Engineer: The target is an antibiotic biosynthesis monooxygenase from an Acidimicrobiia bacterium, and the chain may be only one domain of it. The binder is a nanobody of 123 residues. Numbering simply runs along each chain, not by an antibody scheme.
Target sequence: MFAVITHVRLKPGRIDDVRERFRRTTPPLVAEQEDWVSVTFAANRRDDEVTIIARWKNADSYRAFAAGDAYKAAMAELSQYFGHPPTIDVNEILVELGSPSGS
Starting nanobody: QVQLVETGGGLVQAGGSLRLSCVASGGTFFIQSVGWFRQAPGKERDFVAGINFALDITYYQDSVKGRFTISRDNAKNTVYLQMNSLKPEDTAVYYCKAVLWDTRSERLLEYVWGRGTLVTVSS

A model of the two together, with the target as the first chain:
Amino acid sequence: MFAVITHVRLKPGRIDDVRERFRRTTPPLVAEQEDWVSVTFAANRRDDEVTIIARWKNADSYRAFAAGDAYKAAMAELSQYFGHPPTIDVNEILVELGSPSGS
Amino acid sequence: QVQLVETGGGLVQAGGSLRLSCVASGGTFFIQSVGWFRQAPGKERDFVAGINFALDITYYQDSVKGRFTISRDNAKNTVYLQMNSLKPEDTAVYYCKAVLWDTRSERLLEYVWGRGTLVTVSS
Repeated sequence: MFAVITHVRLKPGRIDDVRERFRRTTPPLVAEQEDWVSVTFAANRRDDEVTIIARWKNADSYRAFAAGDAYKAAMAELSQYFGHPPTIDVNEILVELGSPSGS
Repeated sequence: QVQLVETGGGLVQAGGSLRLSCVASGGTFFIQSVGWFRQAPGKERDFVAGINFALDITYYQDSVKGRFTISRDNAKNTVYLQMNSLKPEDTAVYYCKAVLWDTRSERLLEYVWGRGTLVTVSS
């Protein structure tokens, strides 16, 4: 299991615009990606910073997805809001703890 | 101190091409990503194209997709913006911005702007 961590600072006051576009565009983008597990869109509103944490079964499946035209088109749509170029890191998840009753 | 310097701007006729360069220097650092931004007179600075160094993933604003190509040469610590089929609407000051880790700072990514290079596209 891998965490794909995307970090970006947006233009001021644009978090909710990006959140809505992300919510709309992500389901069809990952619909055929069998190795995609989940995504979390988190924000620091004070600094206009977004952290996107996607879980993937396989890192090479993510790399192939991110090289594809559908991903590039989705990024192009969001790029109007970027205050700096996004950083992307692919990390192996070594520990993931949660409440068994939290579901 | 890490510095970014843009070169390759100038005057070009519509339909022409330019290649911008962004050279990073000053100490020991690891670049995480680089983006090109542009600012036309009276407008805010807008994202144009970016490259993520870990994955070599590139991103483009819709208005430049298919015309502009971002690339890098790690041996020269240089990122390029190849601009083809230039239009008068592309006239702006072009800036590069890097997100980098300086080896002297263990805790923070740094955000560094270049000084800009003017691109003028005449009709």
What does the site look like?

Analyst: It is largely nonpolar, with a few charges at its edges. Helices supply the target's Tyr62, Ala66, Ala67, Tyr71, Lys72, Met75, Ala76 and Ser79. Strands add His7, Val8 and Thr87 to Val90, and loops add Lys11 and Phe82 to Pro86. In the starting nanobody, the framework residues Glu44 and Asp46 form salt bridges with the target's Lys11, while Phe37 and Phe47 pack around its Phe82 to Pro85 stretch. The CDRs cover the rest. The structures and the shifts in binding discussed here are all a model's computations, not lab measurements.

Engineer: The first variant has two replacements: isoleucine in place of Leu55 and arginine in place of Tyr111. Leu55, in CDR2, packs against the target's Tyr62, Ile88 and Val90. Tyr111, in CDR3, lies against the target's Arg9 and His84. What happens?

Analyst: It is predicted to be strongly deleterious, so the starting design remains the running best. The model finds no placement it trusts, which leaves no new contacts to read. Arginine probably hurts by bringing positive charge towards the target's Arg9, but the pair is not separated here.

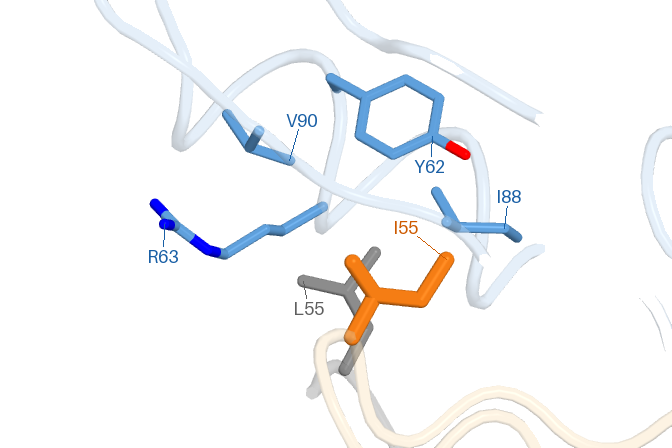
Isoleucine in place of Leu55 (old side chain gray, new one orange), laid onto the earlier design's pose, with the target's Tyr62, Arg63, Ile88 and Val90 in blue. In every panel, a dashed line is a polar contact in that particular model; a bond that most other predictions lack is treated as absent in the text.

Engineer: Next come asparagine in place of Gln32, glycine in place of Val99 and threonine in place of Trp101. Gln32, in CDR1, only grazes the target's Thr87 and Asp89. In CDR3, Val99 packs on His84, Pro85 and Thr87 of the target, and Trp101 has no steady contact with it.

Analyst: This variant outperforms the start in silico and becomes the running best. Asn32 now packs on the target's Thr87, and the backbone of Gly99 hydrogen-bonds to His84. Thr101 still makes no steady contact. Other contacts come and go: Tyr59 gains a hydrogen bond to the target's Tyr71, while Ser33 loses its packing on Pro85. The contacts don't show which replacement matters most.

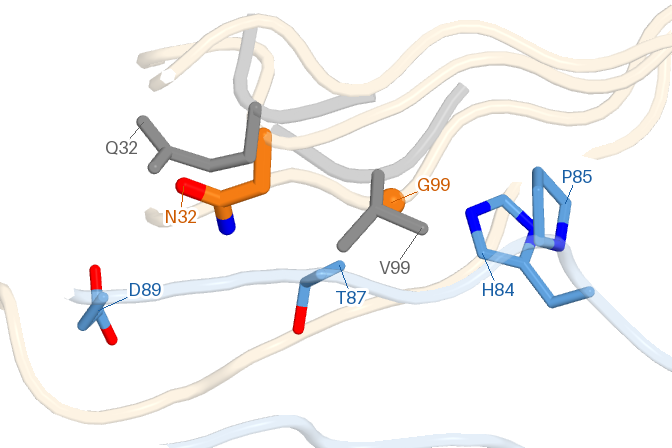
Glycine in place of Val99 and asparagine in place of Gln32, with the target's His84, Pro85, Thr87 and Asp89.

Engineer: Now glutamine in place of Asn32, serine in place of Asn52 and alanine in place of Tyr111. Asn32 packs on the target's Thr87. Asn52, in CDR2, packs on Ile88, and its side chain hydrogen-bonds to the backbone of Pro86. Tyr111 still packs on the target's Arg9 and His84.

Analyst: A large predicted loss, and the running best stands. Again the model cannot place the nanobody with confidence, so the new contacts are unknown. Alanine removes the whole aromatic ring at position 111, which is a likely contributor, though three changes arrive together.

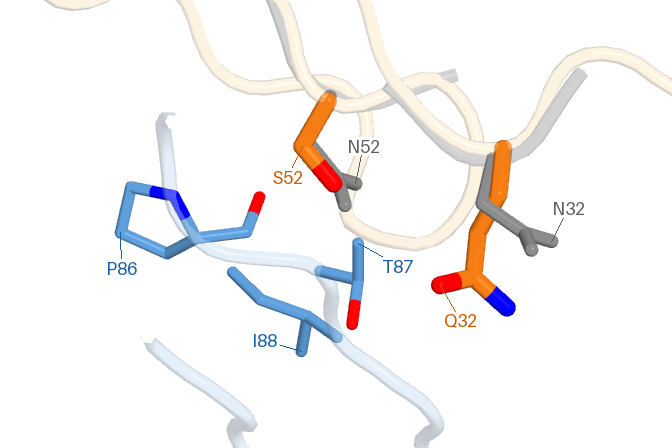
Glutamine in place of Asn32 and serine in place of Asn52, laid onto the earlier design's pose, with the target's Pro86, Thr87 and Ile88.

Engineer: What about leucine in place of Val34 with arginine in place of Leu55? Val34, in CDR1, is only marginally in touch with the target's His84 and Pro85. Leu55 packs on the target's Tyr62, Arg63, Ile88 and Val90.

Analyst: The variant underperforms by a wide margin in silico and is not carried forward. No reliable pose emerges. The likeliest problem is arginine at position 55, which would put a positive charge among nonpolar residues and close to the target's own Arg63.

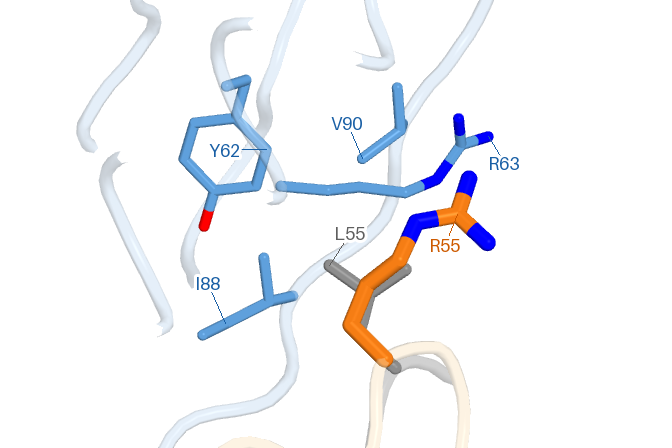
Arginine in place of Leu55, with the target's Tyr62, Arg63, Ile88 and Val90.

Engineer: Then methionine in place of Asn52 and leucine in place of Lys97. The Asn52 side chain hydrogen-bonds to the backbone of the target's Pro86 and packs on Ile88. Lys97, in CDR3, hydrogen-bonds to the backbone of Gly83 and packs on His84.

Analyst: Predicted to be beneficial, and this becomes the running best. Met52 packs on the target's Pro86, Thr87 and Ile88, and Leu97 on His84 and Pro85. Two hydrogen bonds are exchanged for nonpolar contact, which probably suits this greasy surface, but the two replacements can't be credited separately.

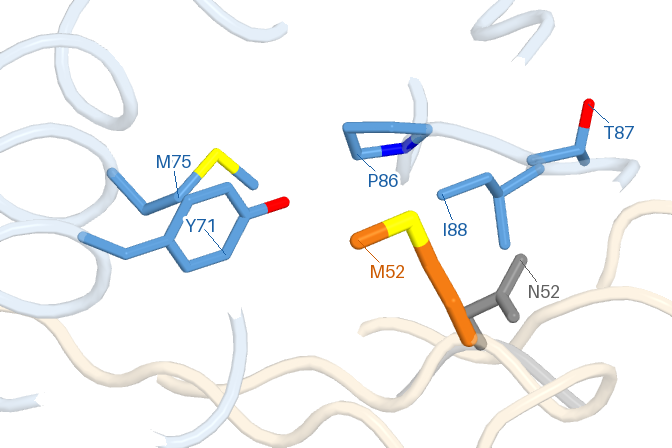
Methionine in place of Asn52, with the target's Tyr71, Met75, Pro86, Thr87 and Ile88.

Engineer: Suppose asparagine returns in place of Met52, together with arginine in place of Ile57. Met52 covers the target's Pro86, Thr87 and Ile88. Ile57, also in CDR2, packs on Ala66 and Tyr71.

Analyst: That is predicted to be severely deleterious, and the running best keeps its place. The modelled complex is too uncertain to give contacts. A long, charged arginine is probably a poor match for the small, nonpolar Ala66 of the target.

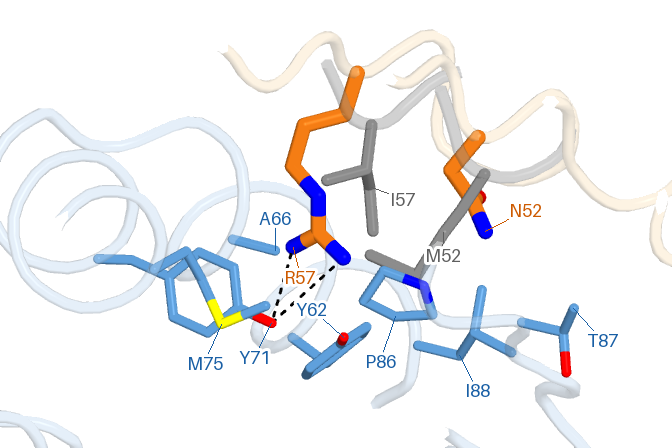
Arginine in place of Ile57 and asparagine in place of Met52, with the target's Tyr62, Ala66, Tyr71, Met75, Pro86, Thr87 and Ile88.

Engineer: The next variant has serine in place of Thr58, glutamine in place of Tyr59 and methionine in place of Tyr111. Thr58 merely brushes the target's Lys72. Tyr59 packs on Met75, Phe82 and Pro86. Tyr111 packs on His84 and Pro85, and its side chain hydrogen-bonds to the backbone of Pro85.

Analyst: Another large predicted loss, so nothing is carried forward. Ser58 has no steady contact. Gln59 keeps the target's Met75 and Pro86 but loses Phe82, and Met111 keeps only His84. Losing two aromatic side chains at once is the likely cause, without showing which counts more.

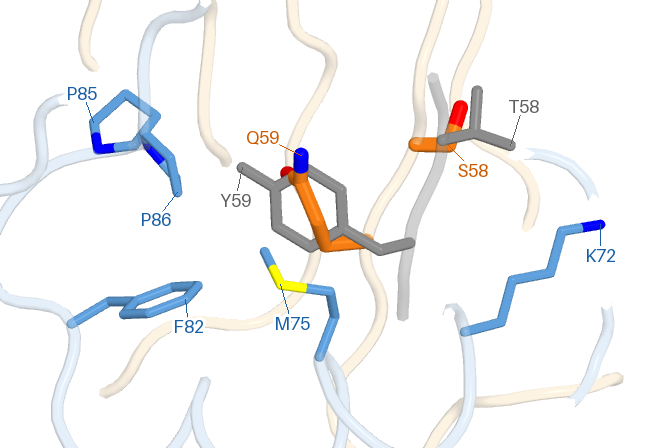
Glutamine in place of Tyr59 and serine in place of Thr58, with the target's Lys72, Met75, Phe82, Pro85 and Pro86.

Engineer: How about leucine in place of Met52 and methionine in place of Leu97? Met52 packs on the target's Pro86, Thr87 and Ile88, and Leu97 on His84 and Pro85.

Analyst: Predicted to be neutral, and the running best is retained. Leu52 reaches only the target's Ile88, while Met97 keeps both of Leu97's partners. Elsewhere, Asn32 gains hydrogen bonds to Asp89 and to the backbone of Ile88. Each replacement exchanges one nonpolar side chain for another of similar size, which may be why so little changes.

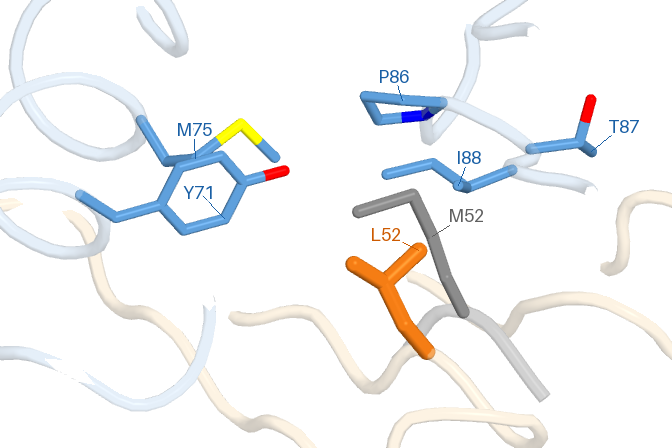
Leucine in place of Met52, with the target's Tyr71, Met75, Pro86, Thr87 and Ile88.

Engineer: Now asparagine in place of Met52, this time with isoleucine in place of Leu55. Met52 has the same three partners as before, and Leu55 packs on the target's Tyr62, Arg63 and Val90.

Analyst: A predicted gain, and the new running best. Asn52 packs on the target's Ile88, and Ile55 on Tyr62 and Ile88. Asn32 again gains hydrogen bonds to Asp89 and the backbone of Ile88. Those may help, but the same bonds appear in the neutral variant just before, so they can't be the full explanation.

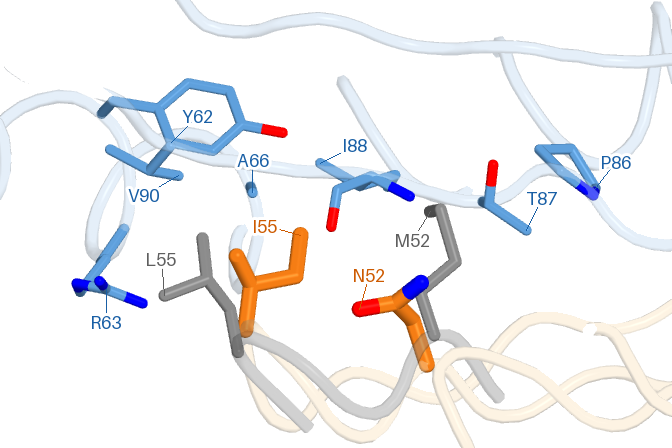
Isoleucine in place of Leu55 and asparagine in place of Met52, with the target's Tyr62, Arg63, Ala66, Pro86, Thr87, Ile88 and Val90.

Engineer: Next, glutamate in place of Tyr59 and glutamine in place of Leu97. Tyr59 packs on the target's Met75 and Pro86, Leu97 on His84 and Pro85.

Analyst: The variant falls far below the running best in silico and is dropped. Glu59 keeps only the target's Met75. Gln97 holds both of its partners and adds a hydrogen bond to His84. Negative charge set against nonpolar Met75 is a probable cost, though glutamine may share the blame.

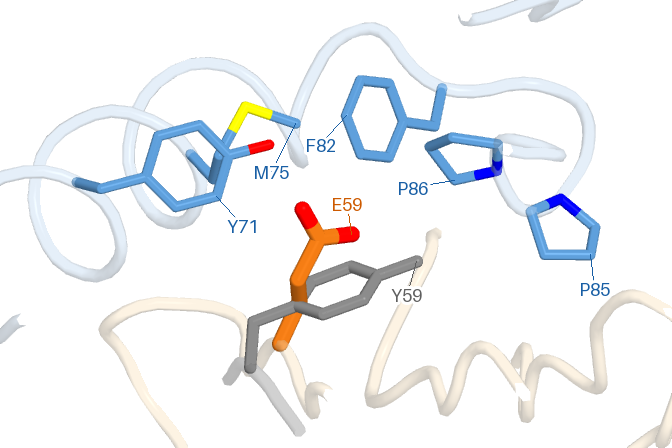
Glutamate in place of Tyr59, with the target's Tyr71, Met75, Phe82, Pro85 and Pro86.

Engineer: And serine in place of Asn52 with phenylalanine in place of Leu97? Asn52 packs on the target's Ile88, and Leu97 on His84 and Pro85.

Analyst: It is predicted to be highly deleterious, leaving the running best unchanged. Ser52 scarcely meets the target's Ile88, whereas Phe97 packs on the same two residues as Leu97. Contacts by Glu44 and Ile57 also thin out. These shifts look too modest to explain so large a loss.

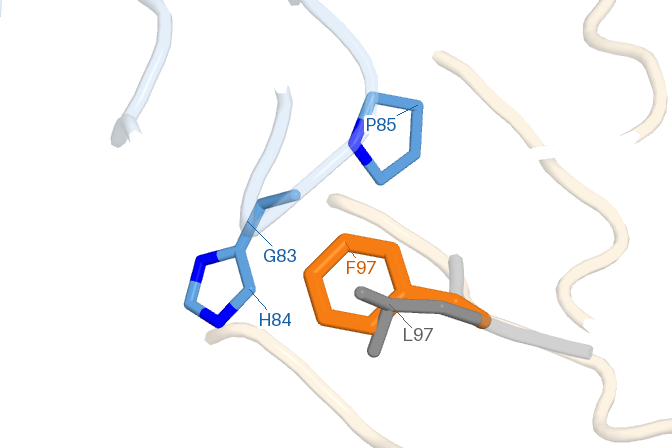
Phenylalanine in place of Leu97, with the target's Gly83, His84 and Pro85.

Engineer: Then arginine in place of Leu109 and glutamate in place of Tyr111, both in CDR3. Leu109 packs on the target's Thr87. Tyr111 now hydrogen-bonds to His7 and packs on His84 and Thr87.

Analyst: Predicted to be neutral, so the running best stays. Arg109 is just within reach of the target's His7, while Glu111 forms a salt bridge with Arg9. That pairing of opposite charges plausibly makes up for the lost tyrosine contacts.

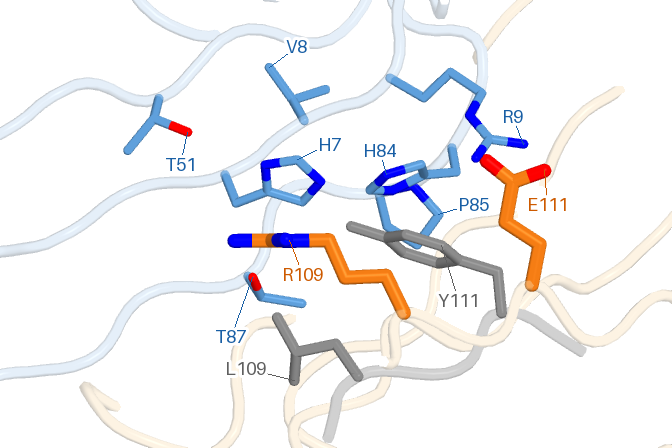
Glutamate in place of Tyr111 and arginine in place of Leu109, with the target's His7, Val8, Arg9, Thr51, His84, Pro85 and Thr87.

Engineer: Three more together: leucine in place of Asn32, valine in place of Ile55 and aspartate in place of Gly99. Asn32 packs on the target's Thr87 and hydrogen-bonds to Asp89 and the backbone of Ile88. Ile55 packs on Tyr62 and Ile88, and Gly99 is barely in contact with Thr87.

Analyst: A clear predicted loss, though not among the largest, and the running best holds. Leu32 has only a faint contact with the target's Thr87, and Val55 keeps Ile88 but not Tyr62. Asp99 gains packing and a hydrogen bond at His84. Leucine's side chain cannot hydrogen-bond, which probably accounts for part of the loss.

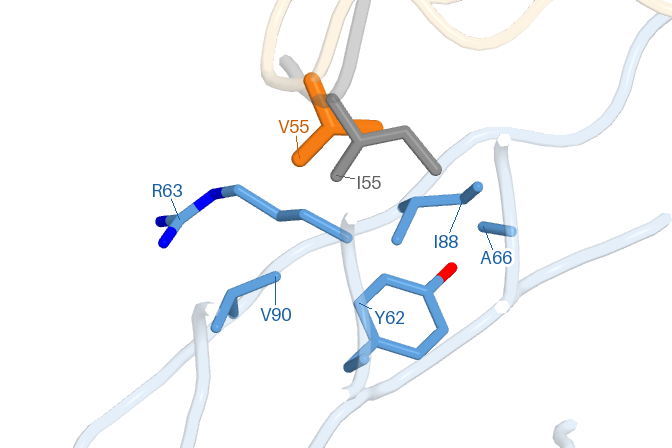
Valine in place of Ile55, with the target's Tyr62, Arg63, Ala66, Ile88 and Val90.

Engineer: What of histidine in place of Tyr59, aspartate in place of Gly99 and asparagine in place of Tyr111? Tyr59 packs on the target's Met75 and Pro86, and Gly99 lightly meets Thr87. Tyr111 hydrogen-bonds to His7 and packs on His84 and Thr87.

Analyst: It underperforms heavily in silico and is set aside. His59 actually gains, packing on the target's Tyr71 as well and hydrogen-bonding to it. Asp99 adds nothing steady, Asn111 keeps only a hydrogen bond to His84, and Asn32 loses its packing on Thr87 and both hydrogen bonds. The missing aromatic ring at position 111 is a likely factor.

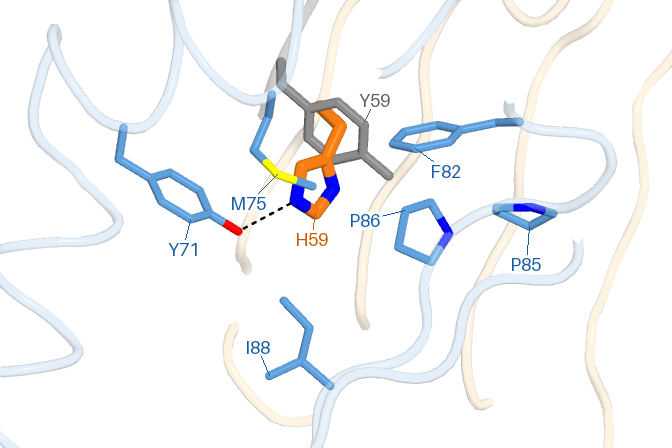
Histidine in place of Tyr59, with the target's Tyr71, Met75, Phe82, Pro85, Pro86 and Ile88.

Engineer: Now glutamine in place of Gly99 and phenylalanine in place of Tyr111. Gly99 and Tyr111 have the same partners as in the last question.

Analyst: A large predicted loss, with the running best intact. Gln99 still only skims the target's Thr87. Phe111 packs on His84, Pro85 and Thr87 but has no hydrogen bond to His7, and Asn32 again loses its contacts. Phenylalanine keeps the ring and lacks the hydroxyl, so the polar group of tyrosine may matter too.

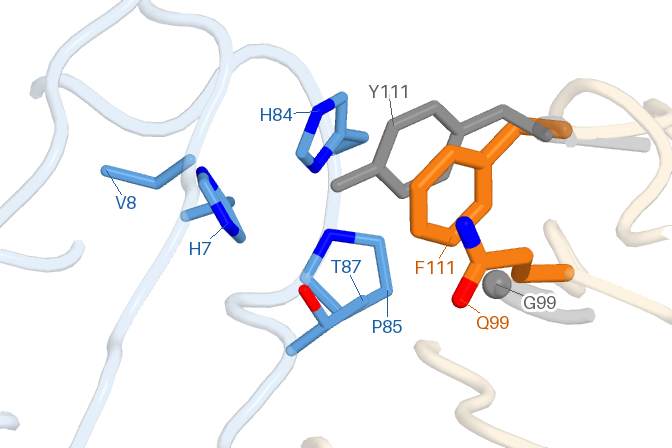
Phenylalanine in place of Tyr111 and glutamine in place of Gly99, with the target's His7, Val8, His84, Pro85 and Thr87.

Engineer: And asparagine in place of Ile57 with lysine in place of Gly99? Ile57 packs on the target's Ala66 and Tyr71, while Gly99 has its slight contact with Thr87.

Analyst: Predicted to be neutral, and the running best is kept. The Asn57 side chain hydrogen-bonds to Lys72 and to the backbone of Ala66. Lys99 hydrogen-bonds to His84 and packs on His84, Pro85 and Thr87. These new contacts probably balance the nonpolar packing lost at position 57 and around Phe37.

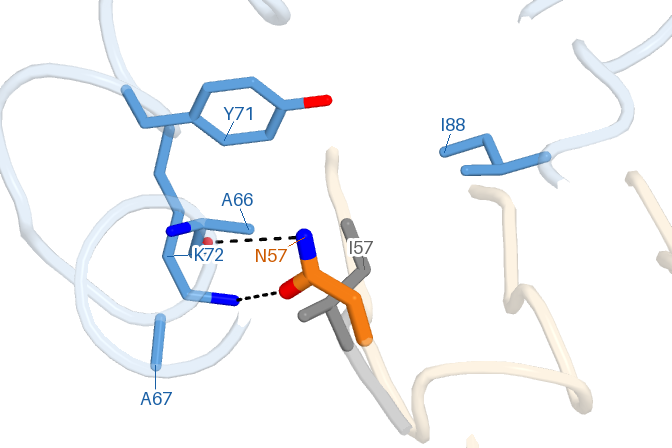
Asparagine in place of Ile57, with the target's Ala66, Ala67, Tyr71, Lys72 and Ile88.

Engineer: Then glutamine in place of Asn32, valine in place of Gly99 and arginine in place of Tyr111. Asn32 packs on the target's Thr87 and hydrogen-bonds to Asp89 and the backbone of Ile88. Gly99 and Tyr111 are as before.

Analyst: Predicted to be strongly deleterious, so it is not carried forward. Gln32 keeps the target's Thr87 but neither hydrogen bond, and Val99 packs on Pro85 and Thr87. Arg111 hydrogen-bonds to His7 and His84 and pairs with Glu49, yet sits close to Arg9. Repulsion between those like charges may outweigh the new contacts.

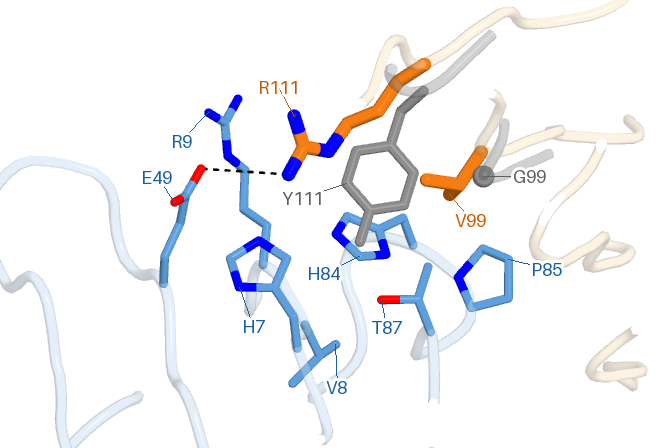
Arginine in place of Tyr111 and valine in place of Gly99, with the target's His7, Val8, Arg9, Glu49, His84, Pro85 and Thr87.

Engineer: Which design is the overall best?

Analyst: The one with isoleucine at position 55, which is still the running best. It differs from the start by Asn32, Ile55, Leu97, Gly99 and Thr101, with Asn52 back to its original identity. It is predicted to be far better than the start.
Final nanobody: QVQLVETGGGLVQAGGSLRLSCVASGGTFFINSVGWFRQAPGKERDFVAGINFAIDITYYQDSVKGRFTISRDNAKNTVYLQMNSLKPEDTAVYYCLAGLTDTRSERLLEYVWGRGTLVTVSS

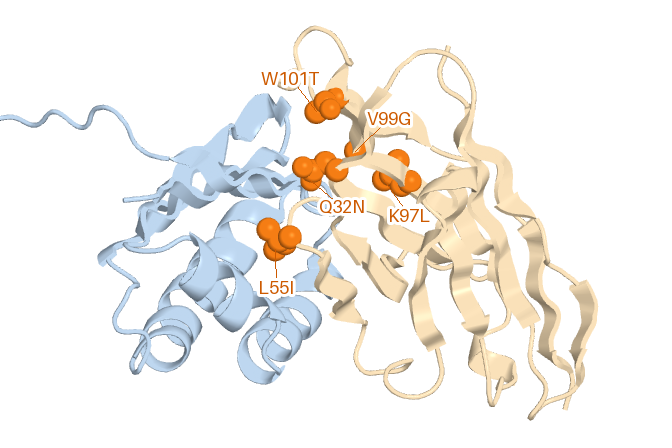
The whole final complex, with the target in pale blue, the nanobody in pale orange and the side chains that differ from the start as orange spheres.

Engineer: So what does this target want from a binder?

Analyst: The predictions favor tyrosine at position 111, against the target's His7, His84 and Thr87. Arginine, alanine, methionine, asparagine and phenylalanine there all belong to variants with large losses, always alongside other changes. Only glutamate, able to pair with Arg9, comes out neutral. Tyrosine is also favored at position 59, over Met75 and Pro86, since glutamine, glutamate and histidine each appear in heavy losses.

Position 55 calls for a nonpolar side chain, leucine or isoleucine, facing Tyr62 and Ile88. Arginine is the one to avoid, and valine may be too small. Position 57 accepts isoleucine or asparagine beside Ala66, but arginine looks poor. Position 97 does well with leucine or methionine on His84 and Pro85, while glutamine and phenylalanine appear only in losing combinations.

At position 32, asparagine is the best supported, with its hydrogen bonds to Asp89 and the backbone of Ile88. Position 52 tolerates asparagine, methionine or leucine near Ile88, whereas serine appears in two large losses. At position 99, glycine is favored and lysine looks tolerable; aspartate, glutamine and a return to valine occur only in losing company.

Glu44 and Asp46, paired with Lys11, and the packing of Phe37 and Phe47 around Phe82 are never varied, so keeping them is the cautious choice. Broadly, the predictions favor nonpolar and aromatic side chains across the middle of this site, polar ones where a partner is waiting, and no positive charge near Arg9 or Arg63. Most changes came in groups, so these are leanings, not isolated effects.